# Swaps in a minibinder against a DUF3791 domain-containing protein

The target was a DUF3791 domain-containing protein from the FCB group.

Target sequence: MLDFLLWNKIARIIAQLADTLHISTDRALQIFYDSDVCRMLHDKDLGLHLMSDTYIVNDLIAELRNKQ

Starting binder: SPPADPAERALFVRQLRSLARSPRGRRVLARIADGPGPGALRRAEDELVDVYVARARERGGSPRNSALMMRVLLRQPRFDLPEFLRTLREILA

Folding the sequences together gives this model.
């Protein structure tokens, strides 16, 4: 049940990332699954999964910007 | 690794059974089930996604969201390739 909600949330986050950065969903998938944000989102103790989709997308963009 | 949530597993199995109802879907699932190890699934992923999207379109679903849902499901940390292959073989039997 909880994992199903997380799966849907991740799909929405990847779609929003793609839209925000004007990149393909394939590229957004790669960025998400290579990120520390992805790892943290799957760690139940961190509570990141309770934050809004936009918050998490902004985290992803900030991480990407810092890794350049 | 911890077992998958039974409700989520049941939903996933229903999606695979739905795919197996079409001849194209059945062929893709068979290729994955008969292939050697994890490489077979990775090589077949694009076609699996295409079949899933085509099925979702028949039911009024969004192509982009359907594609992302399938790709995300295959990448989840609790994804268990041996269990997945066993499930495919049961469906195709």
């Amino acid at each position: 049940m909880l994992d199903f909600l997380l799966w849907n949330k991740i799909a929405r986050i990847i779609a929003q990332l793609a839209d925000t950065l004007h990149i393909s969903t394939d590229r957004a998938l790669q960025i998400f699954y290579d990120s520390d944000v992805c790892r943290m989102l799957h760690d139940k103790d961190l509570g990141l999964h309770l934050m809004s989709d936009t918050y998490i997308v902004n985290d992803l963009i900030a991480e990407l910007r810092n890794k350049q | 690794s911890p077992p998958a949530d039974p409700a989520e597993r049941a939903l996933f199995v229903r999606q695979l059974r739905s795919l197996a109802r079409s001849p194209r879907g059945r062929r893709v699932l068979a290729r994955i089930a008969d292939g050697p190890g994890p490489g077979a699934l990775r090589r077949a992923e694009d076609e699996l996604v295409d079949v899933y999207v085509a099925r979702a379109r028949e039911r009024g679903g969004s192509p982009r969201n359907s594609a992302l849902m399938m790709r995300v499901l295959l990448r989840q940390p609790r994804f268990d390739l041996p269990e997945f292959l066993r499930t495919l073989r049961e469906i195709l039997a």

All structures and binding outcomes described here were computed rather than measured.

## 1. L11V

L11V was examined, and predicted binding was essentially unaffected. Leu11, in the binder's first helix, rested against target Phe4, and the shorter valine kept that hydrophobic contact. The starting design remained the current lead.

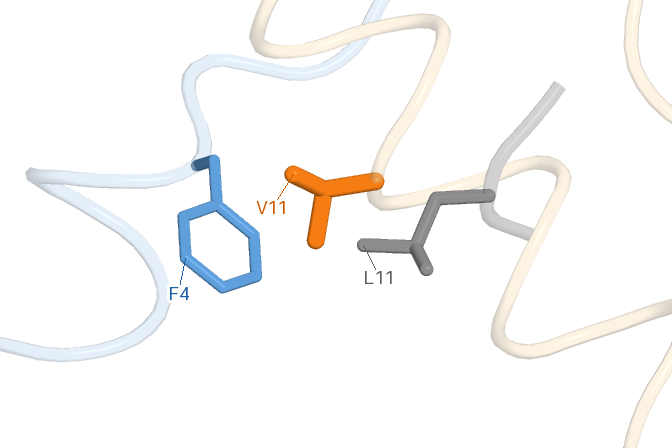
L11V beside target Phe4, with the old side chain gray, the new one orange and target residues blue. Throughout, dashed lines are the polar contacts of just the one model drawn; the discussion ignores those that don't recur across predictions.

## 2. S66A+V72R+Q76R

S66A+V72R+Q76R reduced predicted affinity and left the binding pose uncertain. Binder Ser66 had made no stable contact and Gln76 only grazed the target, but Val72, in helix 4, sat against target Trp7, Ile10 and Ala11. A long, charged arginine probably suited that nonpolar patch poorly, though no swap was isolated.

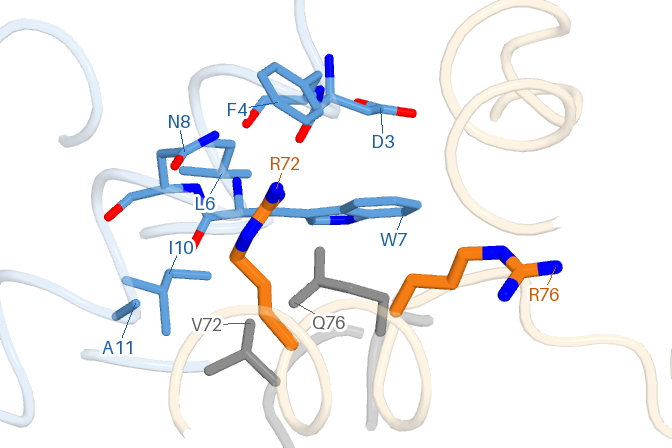
V72R and Q76R overlaid on the earlier pose, near target Trp7, Ile10 and Ala11.

## 3. E8D

Modelled binding after E8D moved neither up nor down. Glu8, in binder helix 1, had touched target Asp3 and Phe4 and hydrogen-bonded to the Phe4 backbone. The shorter aspartate lost these contacts while staying near the like-charged Asp3, so they apparently contributed little in this pose.

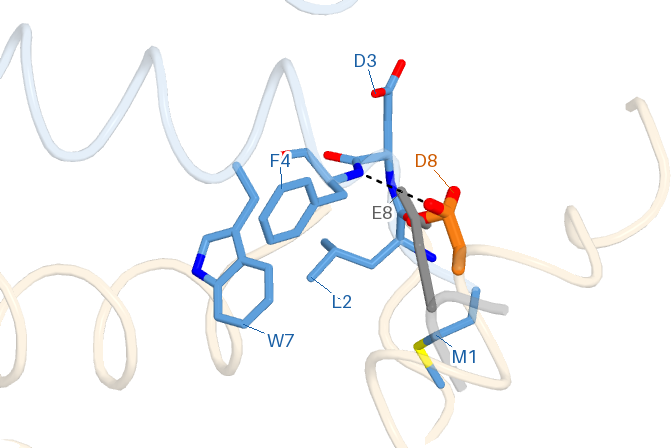
E8D near target Asp3 and Phe4.

## 4. P36D+V72R+L73R

With P36D+V72R+L73R, predicted binding was diminished, and no reliable pose emerged. Binder Pro36 lay in a loop without steady target contact, whereas Val72 and Leu73 both touched target Trp7. Replacing two hydrophobic neighbours with charges was the likeliest cause.

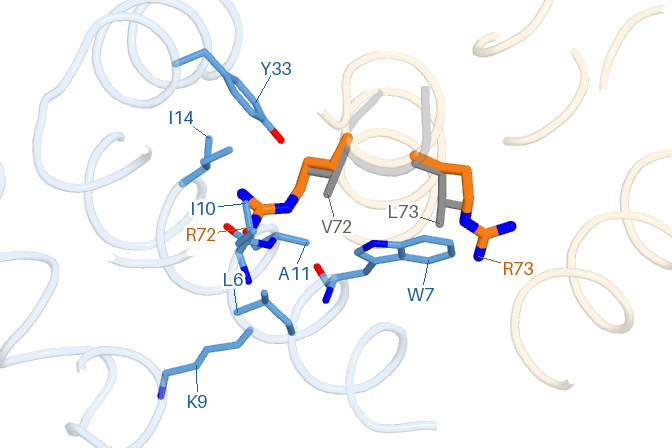
V72R and L73R overlaid on the earlier pose, near target Trp7, Ile10 and Ala11.

## 5. M69I+M70A+V72R

M69I+M70A+V72R sharply reduced predicted affinity, again without a dependable pose. Binder Met69 had lain against target Trp7, Asn8 and Ala11, while Met70 had no stable contact. Arg72 was common to every loss so far, which made it a suspect, although the branched Ile69 may have added to the damage.

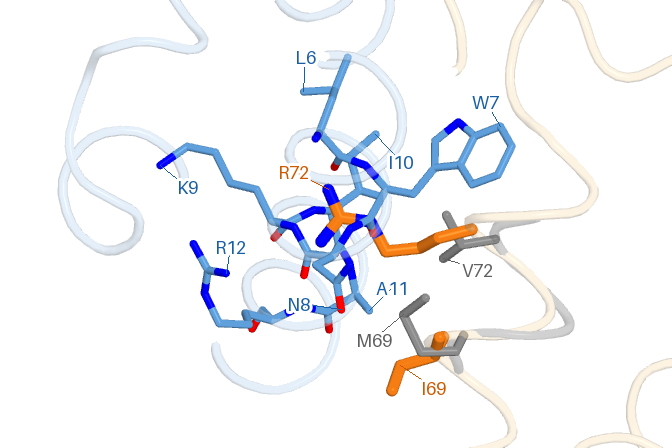
M69I and V72R overlaid on the earlier pose, near target Trp7, Asn8 and Ala11.

## 6. M69K

Modelled binding after M69K moved strongly upward, and this variant became the current lead. Lys69, in binder helix 4, gave up methionine's contact with target Ala11 but stayed against Trp7. It added a hydrogen bond to Asn8 and another, involving backbone, to Trp7. Lysine plausibly suited this spot because its carbon chain could cover the aromatic ring while its amine reached a polar partner.

Binder helix 1 also settled differently. Leu11 gained contacts with target Asp3 and Trp7, and Glu8 reached Leu2 and no longer sat close to the negative charge of Asp3.

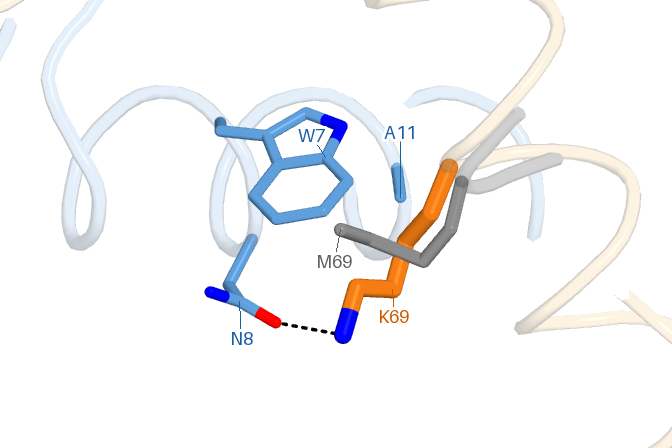
M69K with target Trp7, Asn8 and Ala11.

## 7. Q15Y

When Q15Y was examined, predicted binding was greatly diminished. Both glutamine and tyrosine at this helix 1 position touched target Trp7. However, binder Tyr52 lost Trp7, Glu8 lost target Leu2, and Leu11 lost target Asp3, while binder Val72 regained Ala11. The bulky ring seemed to crowd its neighbours out of place.

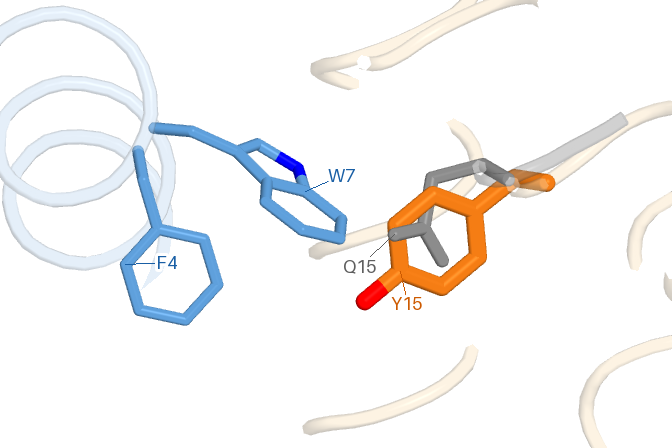
Q15Y beside target Phe4 and Trp7.

## 8. E8R

The E8R swap reduced predicted affinity. In the current lead, binder Glu8 lay against target Leu2, which arginine only brushed. Reversing the charge brought no salt bridge with target Asp3. Aspartate had been tolerated before the Leu2 contact formed, so the cost may have come from weakening that contact or from the positive charge.

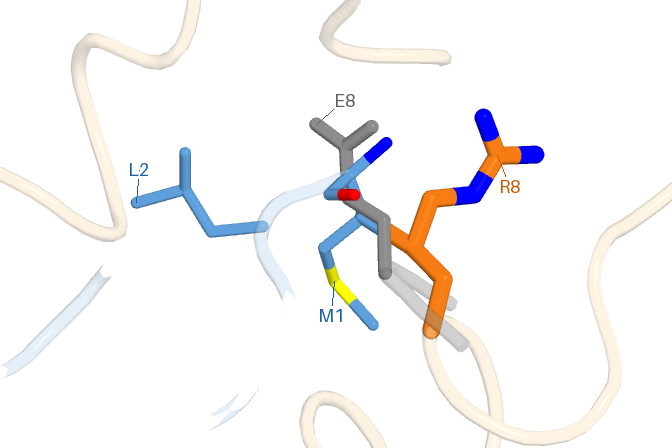
E8R near target Met1 and Leu2.

## 9. N65D+V72I+D80N

Modelled binding after N65D+V72I+D80N stayed level, leaving the current lead in place. Binder Ile72 kept valine's contacts with target Trp7 and Ile10 and added Ala11 and Ile14, but binder Arg75 lost target Tyr33, perhaps offsetting the gain. Binder position 65 skimmed Ala11 with either residue, and position 80 made no stable contact.

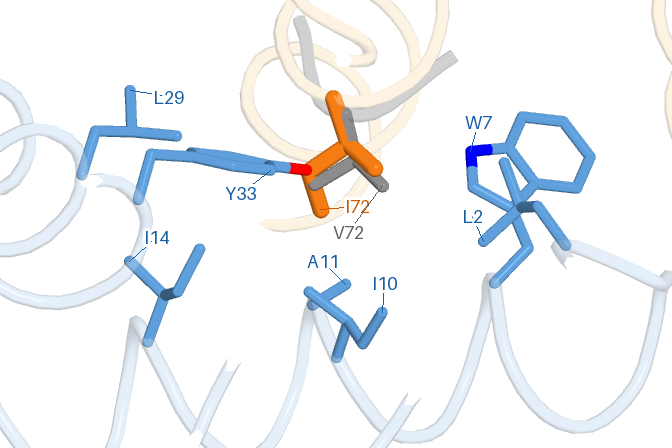
V72I among target Trp7, Ile10, Ala11 and Ile14.

## 10. P6E

P6E left predicted binding unaffected. Neither proline nor glutamate at this site in binder helix 1 engaged the target steadily, so the added charge apparently had nothing to act on.

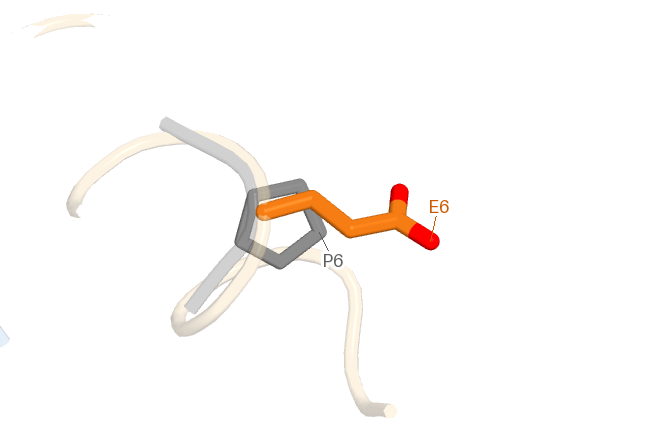
P6E, with no target residue close enough to be drawn.

## 11. L68A

The L68A swap severely reduced predicted affinity and made the pose unreliable. Leu68, in binder helix 4, had nestled among target Ile14, Ala15, Thr25 and Leu29. Alanine's methyl group was presumably too small to fill that largely nonpolar site. As a lone swap, it marked Leu68 as a likely anchor.

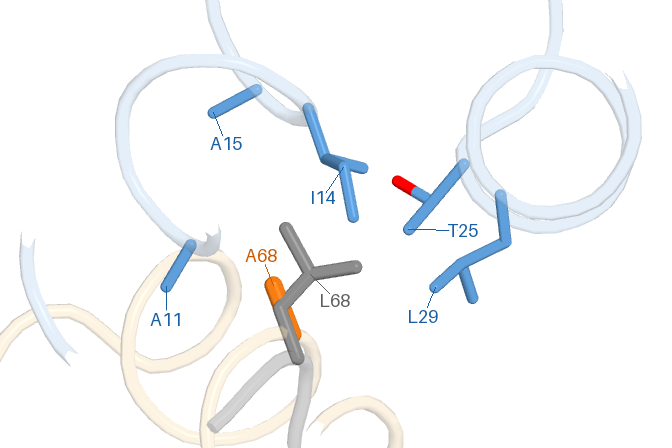
L68A near target Ile14, Ala15, Thr25 and Leu29.

## 12. Y52F+N65D+V72I

Modelled binding after Y52F+N65D+V72I moved in neither direction. Phe52, in binder helix 3, met target Trp7 as tyrosine had, suggesting that the hydroxyl was dispensable. Binder Ile72 again added target Ala11 and Ile14, while binder Asp65 drifted off Ala11 and Arg64 lost its packing against target Ala15. The current lead was retained.

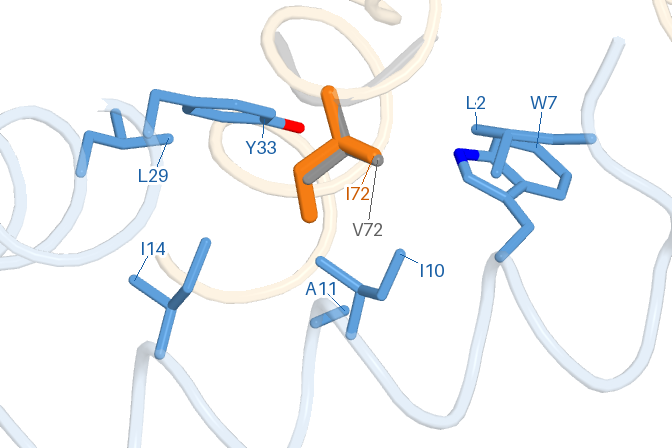
V72I with target Trp7, Ile10, Ala11 and Ile14.

## 13. V72I+Q76N+L85R

With V72I+Q76N+L85R, predicted binding was greatly diminished, and the pose could not be trusted. Binder Val72 had touched target Trp7 and Ile10, and the loop residue Gln76 had touched Leu2. Ile72 had already been tolerated, which pointed toward the other swaps. Leu85, in binder helix 5, had no steady target contact, so a charge there might have disturbed the binder's own fold.

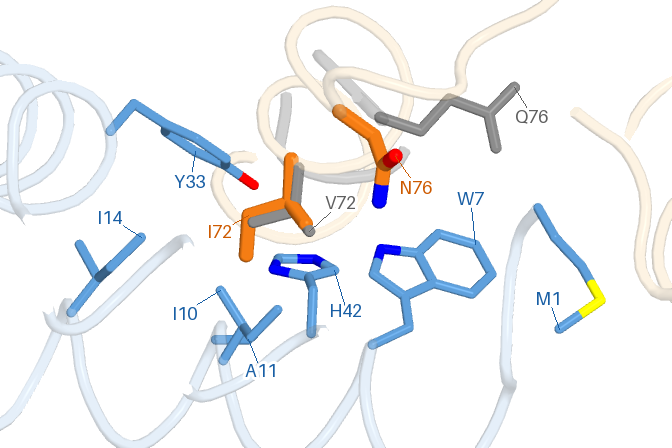
V72I and Q76N near target Trp7, Ile10 and Tyr33.

## 14. G35A+Q76N+D80N

G35A+Q76N+D80N enhanced predicted affinity, and the variant became the current lead. All three swaps lay in binder loops. Asn76 kept glutamine's contact with target Leu2, and positions 35 and 80 stayed without stable contacts. The contacts did not explain the gain, and no single swap could be credited. The tolerance of Asn76 here did make L85R the leading suspect in the previous variant.

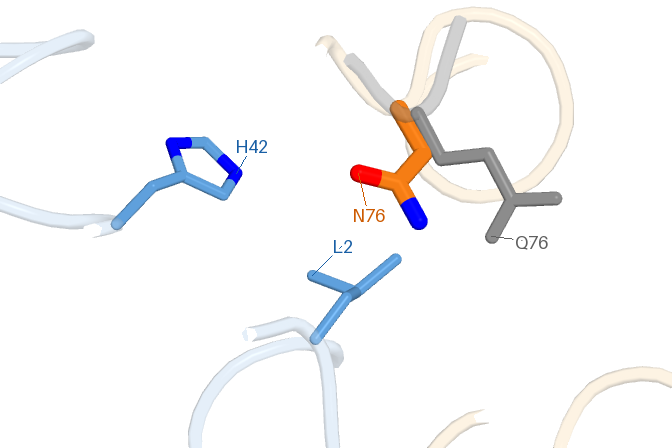
Q76N near target Leu2 and His42.

## 15. R71E+V72K+R75W

Modelled binding after R71E+V72K+R75W moved steeply downward, with no credible pose. In binder helix 4, Arg71 had leaned on target Leu29, Val72 on Trp7 and Ile10, and Arg75 on Tyr33. Lys72 again put a charge against the nonpolar patch, but the shorter, acidic Glu71 or the bulky Trp75 could also have contributed.

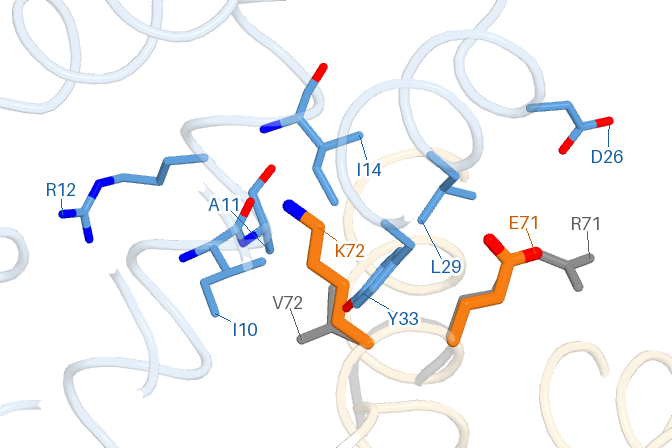
V72K and R71E overlaid on the earlier pose, near target Ile10, Leu29 and Tyr33.

## 16. L11Y

Under L11Y, predicted binding was greatly diminished. Binder Leu11 had touched target Leu2, Asp3, Phe4 and Trp7, and tyrosine kept only the two aromatics. Binder Asp5 lost target Met1, and Glu8 lost both its packing and its hydrogen bond with Leu2, returning to the like-charged Asp3. Binder Val72 regained target Ala11, evidently too little to compensate. Since valine had been tolerated in the starting design, excess bulk was the probable fault.

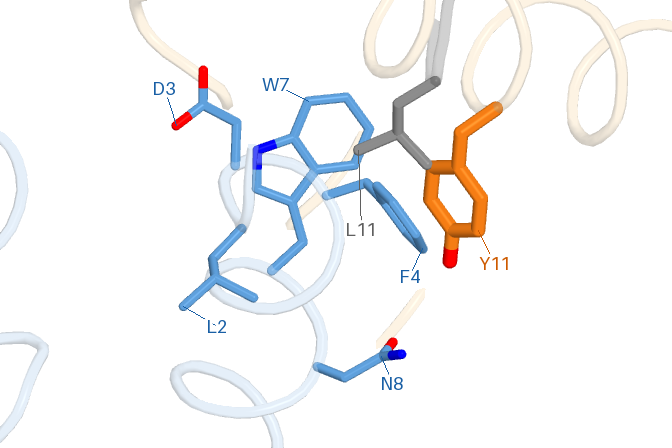
L11Y beside target Leu2, Asp3, Phe4 and Trp7.

## The best design and what the target favored

The best design was G35A+M69K+Q76N+D80N, with a confidently modelled interface and far better predicted binding than the start.

Final binder: SPPADPAERALFVRQLRSLARSPRGRRVLARIADAPGPGALRRAEDELVDVYVARARERGGSPRNSALKMRVLLRNPRFNLPEFLRTLREILA

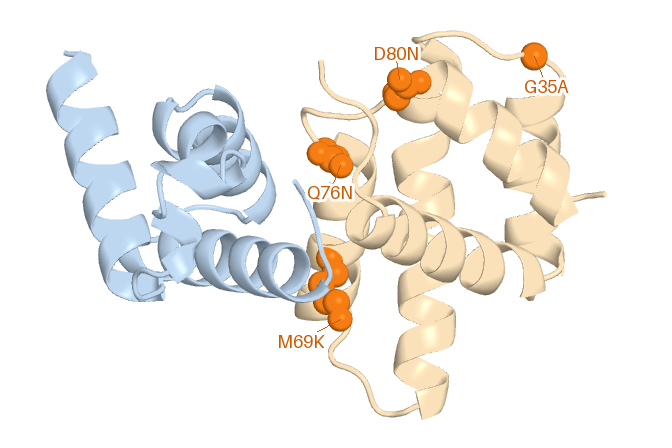
The final complex, with the target pale blue, the binder pale orange and side chains differing from the start as orange spheres.

The predictions favored an interface carried by binder helix 4. Position 68 called for a sizeable hydrophobic side chain, such as leucine, against target Ile14, Ala15, Thr25 and Leu29. Position 69 did best with lysine, which lay along target Trp7 and hydrogen-bonded to Asn8. Position 72 accepted valine or isoleucine against target Trp7 and Ile10. Binder Leu73, Arg71 and Arg75 covered target Trp7, Leu29 and Tyr33 respectively, and binder Arg64 formed a salt bridge with target Asp19, though none of these was tested alone.

Near the target's N-terminus and Trp7, the predictions favored modest side chains on binder helix 1: an acidic residue at 8, an aliphatic one at 11 and glutamine at 15. Either tyrosine or phenylalanine served at binder position 52, and the loop swaps Ala35, Asn76 and Asn80 were favored as a set.

The predictions disfavored alanine at binder position 68, tyrosine at 11 or 15, and arginine at 8. Arginine at 85 was also suspect, and every variant with a positive charge at 72 lost predicted affinity, although those swaps always came with others.